Redesigning a helical minibinder against a Pvc16 N-terminal domain-containing protein

The surface covered by the binder had two parts. One was a target helix that presented Leu94, Met101 and Tyr105 among the charged Arg90, Glu91, Glu98 and Asp106. Beside it lay a largely nonpolar patch that included Pro131, Leu136, Val139, Phe151, Ile153 and Pro155. The 67-residue binder laid two helices across this surface.

Target sequence: MAILKDVGETLKALLQQGISELSADDSITFDSPADIESTTTPKLSVFLYQIVESSYLRNTGSEPVGIDRMRYPPLTLDLHYIFTPYAKNREIELIILEKLMQIFYDSPVLREEMLMGSLKGSGNDEIRIVPDNLTLDDVNKLWERFPNKAFKISPSYILTPVRVPSGRPPVRISRVMEKDIDLYRMGKK

Starting binder: SSAIDEAERAAREFMRDAMRAFAEHVRENGGDDEEDARLFLELFSLHNRMWSAIDQLRREEARRRRS

Co-folded model of the target and the binder:
Amino acid sequence: MAILKDVGETLKALLQQGISELSADDSITFDSPADIESTTTPKLSVFLYQIVESSYLRNTGSEPVGIDRMRYPPLTLDLHYIFTPYAKNREIELIILEKLMQIFYDSPVLREEMLMGSLKGSGNDEIRIVPDNLTLDDVNKLWERFPNKAFKISPSYILTPVRVPSGRPPVRISRVMEKDIDLYRMGKK
Amino acid sequence: SSAIDEAERAAREFMRDAMRAFAEHVRENGGDDEEDARLFLELFSLHNRMWSAIDQLRREEARRRRS
Repeated sequence: MAILKDVGETLKALLQQGISELSADDSITFDSPADIESTTTPKLSVFLYQIVESSYLRNTGSEPVGIDRMRYPPLTLDLHYIFTPYAKNREIELIILEKLMQIFYDSPVLREEMLMGSLKGSGNDEIRIVPDNLTLDDVNKLWERFPNKAFKISPSYILTPVRVPSGRPPVRISRVMEKDIDLYRMGKK
Repeated sequence: SSAIDEAERAAREFMRDAMRAFAEHVRENGGDDEEDARLFLELFSLHNRMWSAIDQLRREEARRRRS
């Protein structure tokens, strides 16, 4: 199961398609700004820096599957990203950011046909791209995590909701098969 | 409505122009990376407020058409 990886791959595909400066295969990386060196070739860091679980949907409980089984609810996540451009000069970096902001403004919802890989058929029909207004204090705290790196202009967006299906089988409501329960795990791969 | 469509178009043009002016300012003046990041956060916040306002107008228009 590669839900989180394929969210990143979906973002990469969307941005590469719309930003000609990032058309090279290795122009978009998921590495932290802490691990990126200056370059003359344009690059973009798409960095997932925080994952927040929502327990909102837990109030709906398990879902029926057929007449004698119940499905565990999915793990629902908000994925917090920062987007940091690297190029030979600041003008090119800001051009990349302008294009990125316009792409997300124009496509604020990733619909099923855009979703790549394991996201298809996973219960993820739509994932919203929501801008995140970090305060200066938030930015300072985040960049403290990148020792010896000066601040770079890095807009933040939240991808929400991202559903990770339970890895547990539906539970038989008339009888519990104890060995089958022990073999399953929460919906991660 | 054509009025909401025009407002959205104007917002896109404003943000495009604002980002271009910010980029030129940074290029011409050279930058304290931290201060330029601070100024960008202000601009990004404005962009996001404009986005939210247009979205609210769209939702209200849809609600009115249902009645």

All structures and outcomes described here came from computation, and none was measured. At each step a script made substitutions in the binder, and the variant was compared with the baseline, the best design up to then.

The first step put leucine in place of Met15 and arginine in place of Asn48. Predicted affinity rose sharply, and the variant became the baseline. Met15 had made no steady contact, whereas Leu15 packed against the target's Met101 and Gln102. Arg48 kept the asparagine's contacts with the target's Pro131 and Asn133, including the hydrogen bond to Asn133. The new packing was a plausible source of the gain, although neither substitution was tested alone.

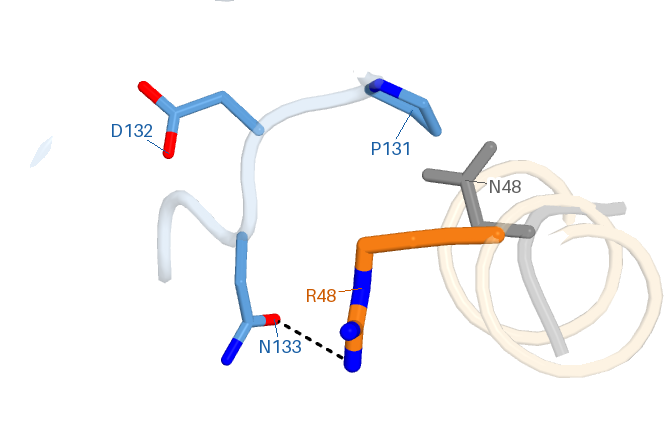
Arginine in place of Asn48 near Pro131, Asp132 and Asn133, with the old side chain gray, the new one orange and target residues blue. Here and below, any dashes link polar atoms that lie close in one sampled model; the text follows the consensus of the predictions, so the two can differ.

Carrying isoleucine in place of Val26 and leucine in place of Phe40, the modelled complex appeared far less stable than the baseline. No reliable pose emerged. Val26 had touched the target's Arg90, and Phe40 had rested on its Met101, Ile153 and Pro155. Leucine, smaller and without a flat ring, may have filled that nonpolar site poorly.

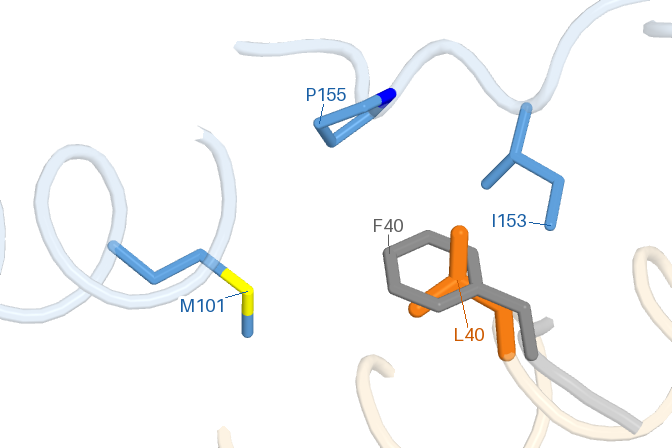
Leucine in place of Phe40, with the target's Met101, Ile153 and Pro155.

Introducing asparagine in place of Arg12, lysine in place of Asp33 and tyrosine in place of Phe40 brought a steep decline in predicted binding. The binder could not be placed with confidence. Arg12 and Asp33 had formed salt bridges with the target's Asp106 and Arg90, respectively. Asparagine removed one charge, lysine reversed the other, and tyrosine added a hydroxyl at a nonpolar site, so any of them could have contributed.

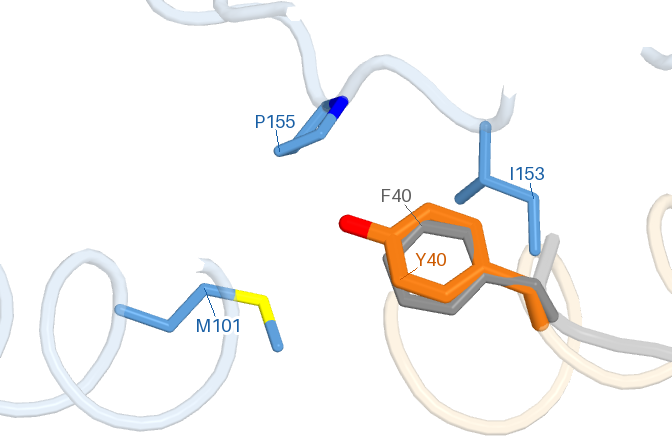
Tyrosine in place of Phe40, with the target's Met101, Ile153 and Pro155.

Predicted affinity for the variant with glutamine in place of Arg12 and lysine in place of Arg59 fell sharply. Gln12 still lay against the target's Tyr105, but a neutral hydrogen bond replaced the salt bridge to Asp106, and the backbone hydrogen bond with Gln102 disappeared. The binder's Glu8 and Arg48 also lost hydrogen bonds. Lys59 no longer sat near the target's like-charged Arg128, but any relief was apparently outweighed.

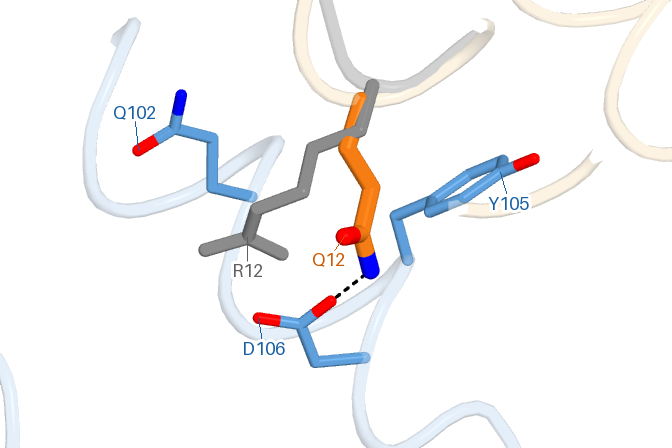
Glutamine in place of Arg12, with the target's Gln102, Tyr105 and Asp106.

With tyrosine in place of Arg38 and leucine in place of Arg48, the computed complex looked much less stable. It had no dependable pose. Arg38 had only grazed the target's Leu136, whereas Arg48 had hydrogen-bonded to its Asn133. A leucine side chain could not make that bond, which may explain part of the loss.

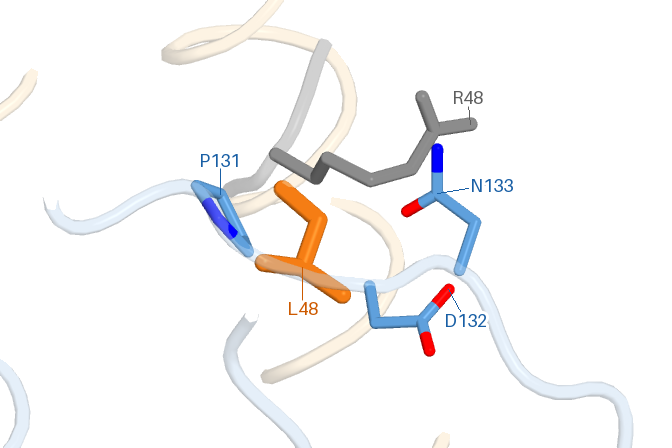
Leucine in place of Arg48, with the target's Pro131, Asp132 and Asn133.

Histidine in place of Phe22 and tyrosine in place of Arg48 produced a large decline in expected binding. The binder's position again became uncertain. Phe22 had packed on the target's Leu94 and Ile153, hydrocarbon neighbours that would poorly suit a polar histidine. A rigid tyrosine ring may also have fitted less easily than arginine beside the target's Pro131 and Asn133.

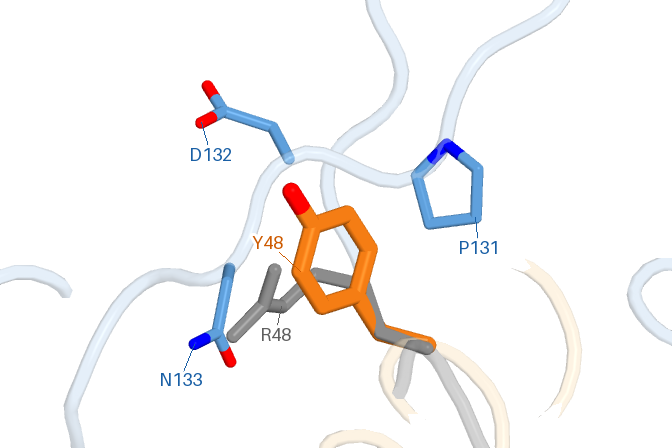
Tyrosine in place of Arg48, with the target's Pro131, Asp132 and Asn133.

Predicted affinity went down with glutamine in place of Arg16 and proline in place of Ile54. Like their predecessors, Gln16 only brushed the target's Glu98 and Gln102, and Pro54 its Tyr105. The binder's Arg48 gained a hydrogen bond to the backbone of the target's Pro131, while Arg12 lost its bond with Gln102. These contacts explained little, but proline may have strained the second helix.

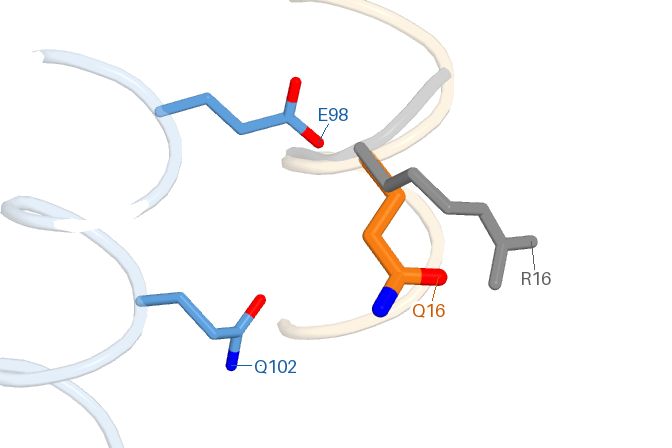
Glutamine in place of Arg16, with the target's Glu98 and Gln102.

Bearing valine in place of Ala23 and leucine in place of Phe40, the modelled complex appeared far less stable. No convincing arrangement was found. Ala23 had touched the target's Leu94, and valine is less favourable in a helix. Leu40 had now failed alongside different substitutions, strengthening the suspicion that the ring against the target's Met101, Ile153 and Pro155 mattered.

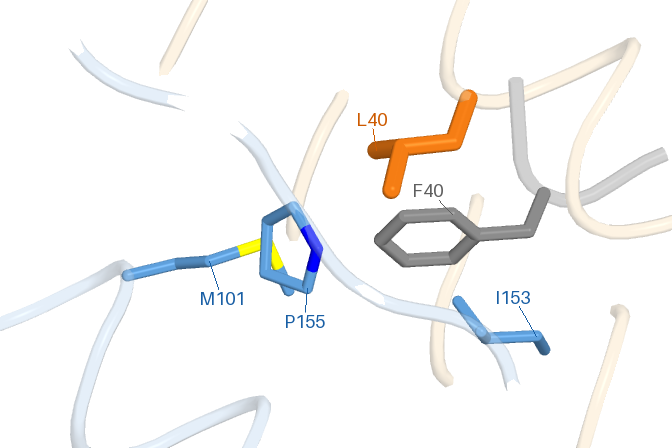
Leucine in place of Phe40, with the target's Met101, Ile153 and Pro155.

Introducing valine in place of Arg12 and methionine in place of His47 lowered predicted binding greatly. The pose was unresolved. Both original residues had packed on the target's Tyr105, so that ring was disturbed from both helices at once. Valine also had no charge to offer the target's Asp106.

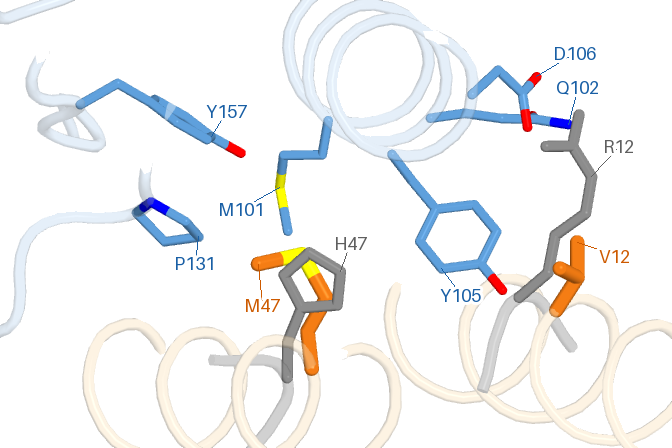
Valine in place of Arg12 and methionine in place of His47, with target residues including Gln102, Tyr105 and Asp106.

Predicted affinity for the variant with isoleucine in place of Ala23 and leucine in place of Ala37 went up, and it became the baseline. Ile23 extended the alanine's contact with the target's Leu94 to Glu91 and Ile95. Leu37 kept the target's Phe151 and reached Leu136 and Val139. The larger side chains probably buried nonpolar surface that alanine had left uncovered. Farther along, the binder's Arg48 moved its hydrogen bond from the target's Asn133 to the backbone of Pro131, and Trp51 shifted toward the target's Val130.

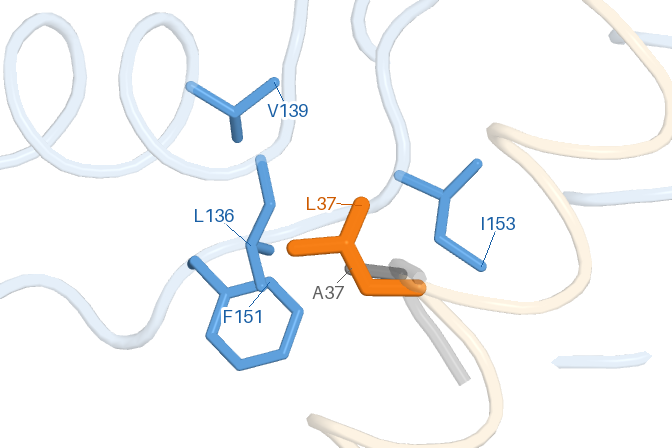
Leucine in place of Ala37, with the target's Leu136, Val139, Phe151 and Ile153.

With aspartate in place of Glu34, proline in place of Asp36 and asparagine in place of Arg48, the computed complex seemed much less stable. It yielded no trustworthy pose. Asparagine at 48 had been tolerated in the starting design, and Glu34 had scarcely met the target. Proline was therefore the likeliest cause, since it removed a salt bridge to the target's Arg90 and could distort the helix.

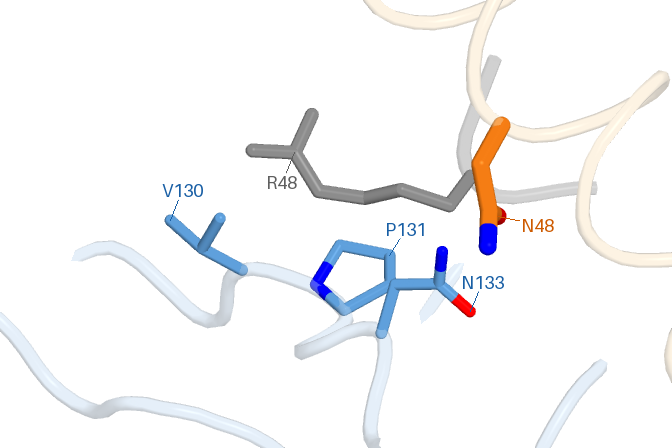
Asparagine in place of Arg48, overlaid on the baseline pose, with the target's Val130, Pro131 and Asn133.

Putting phenylalanine in place of Leu15, Glu34 and Leu41 caused a large drop in expected binding. Phe15 kept the target's Met101 but lost Gln102. Phe34 packed on the target's Leu136, and Phe41 added Leu134 to its existing neighbours, Leu136 and Val139. The binder's Trp51 shifted, and Ala11 left the target's Tyr105. The contacts did not clearly explain the drop, though the bulky rings may have upset the seating of the helices.

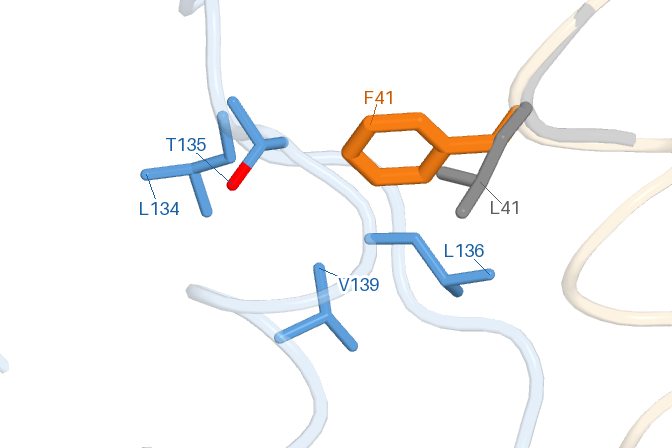
Phenylalanine in place of Leu41, with the target's Leu134, Thr135, Leu136 and Val139.

Predicted affinity fell steeply with glutamate in place of Arg12, phenylalanine in place of Arg20 and valine in place of Phe22. No placement was credible. The arginines had formed salt bridges with the target's Asp106 and Glu98, and Glu12 would instead be expected to repel Asp106. Valine may also have been too short to reach the target's Leu94.

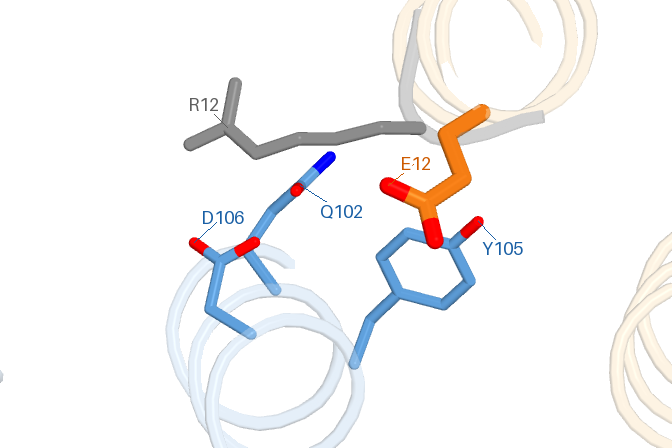
Glutamate in place of Arg12, overlaid on the baseline pose, with the target's Gln102, Tyr105 and Asp106.

Carrying phenylalanine in place of Glu8 and isoleucine in place of Phe40, the modelled complex appeared far less stable. Its geometry could not be settled. Glu8 had made a backbone hydrogen bond with the target's Tyr105. Isoleucine, like leucine, was nonpolar yet lacked a ring, which suggested that the site at the target's Met101, Ile153 and Pro155 selected for shape as well.

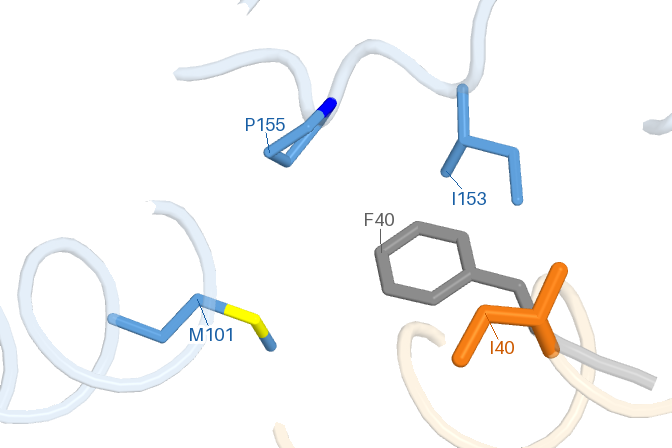
Isoleucine in place of Phe40, with the target's Met101, Ile153 and Pro155.

Introducing asparagine in place of Leu15, valine in place of Ile23 and alanine in place of Ser45 sharply reduced predicted binding. No reliable pose remained. Ser45 had made only glancing contact with the target's Asn133. More plausibly, Asn15 set a polar group against the target's Met101, while Val23 offered less surface to its Glu91, Leu94 and Ile95.

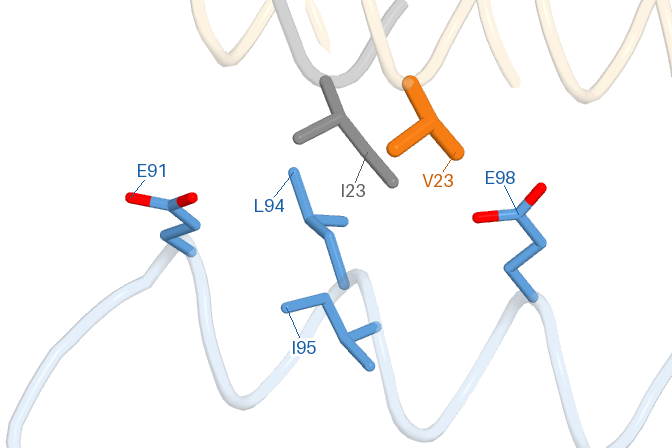
Valine in place of Ile23, with the target's Glu91, Leu94, Ile95 and Glu98.

Predicted affinity for the variant with isoleucine in place of Arg12 and lysine in place of Arg38 went down. Lys38 preserved the packing on the target's Leu136. Ile12 stayed against the target's Tyr105 but lost the links to Asp106 and Gln102, and the binder's Glu8 lost its hydrogen bond. Packing alone seemed unable to replace what arginine supplied.

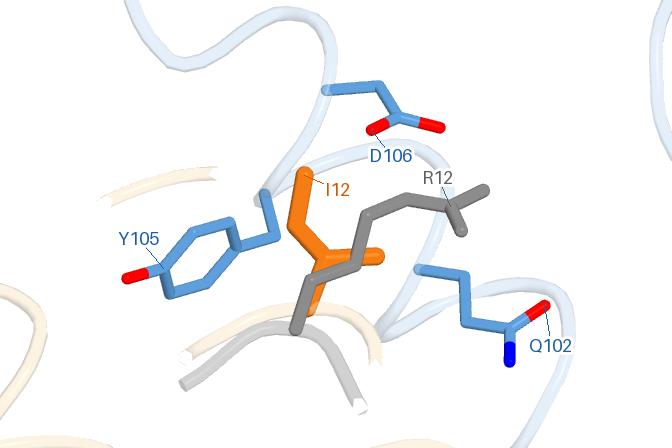
Isoleucine in place of Arg12, with the target's Gln102, Tyr105 and Asp106.

With leucine in place of Ala7, glycine in place of Ala11 and leucine in place of Phe22, the computed complex appeared more stable, and the variant became the baseline. Leu7 came into faint contact with the target's Tyr105, while Gly11 touched it less than alanine had. Leu22 kept the target's Leu94 but gave up Ile153, and the binder's Met19 gained packing on the target's Leu94 and Leu97. The smaller side chains may have let the first helix settle closer, but their effects were not separated.

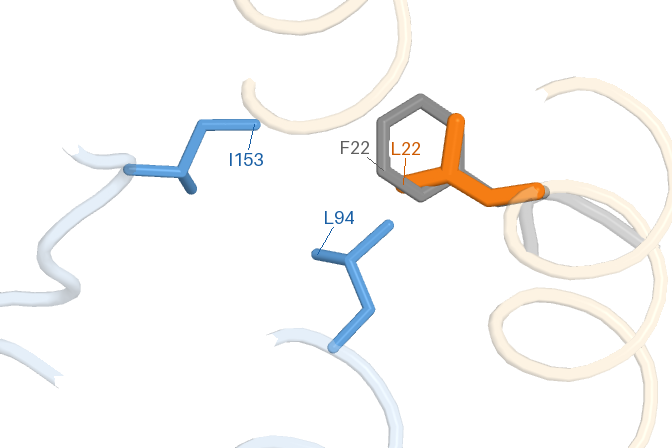
Leucine in place of Phe22, with the target's Leu94 and Ile153.

This design was the best overall, with a confidently modelled interface and far better predicted binding than the start. It carried Leu7, Gly11, Leu15, Leu22, Ile23, Leu37 and Arg48 as substitutions.

Final binder: SSAIDELERAGREFLRDAMRALIEHVRENGGDDEEDLRLFLELFSLHRRMWSAIDQLRREEARRRRS

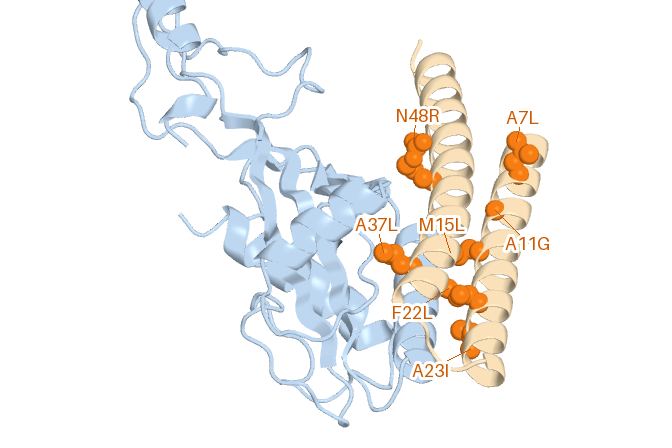
The final complex, with the target pale blue, the binder pale orange and the side chains that differ from the start as orange spheres.

The predictions favored a nonpolar core built largely from aliphatic side chains. Binder Leu15, Met19, Leu22 and Ile23 covered the target helix from Glu91 to Gln102, while Leu37 and Leu41 met the target's Leu136 and Val139. The binder's Phe40 and Phe44 lay over the target's Met101 and Pro155, and Trp51 over Pro131. Every variant that replaced Phe40 lost its pose, whereas position 22 accepted leucine.

Around this core, the predictions favored complementary charges: binder Arg12 facing target Asp106, Arg27 facing Glu91, and Asp33 and Asp36 facing Arg90. Beside the target's Pro131 and Asn133, they favored a polar residue at binder position 48, arginine in the best designs. They argued against replacing Arg12 or Phe40, putting proline in the second helix, placing polar residues at 15 or 22, and adding several bulky rings at once. Because substitutions always came in groups, each preference remained an inference.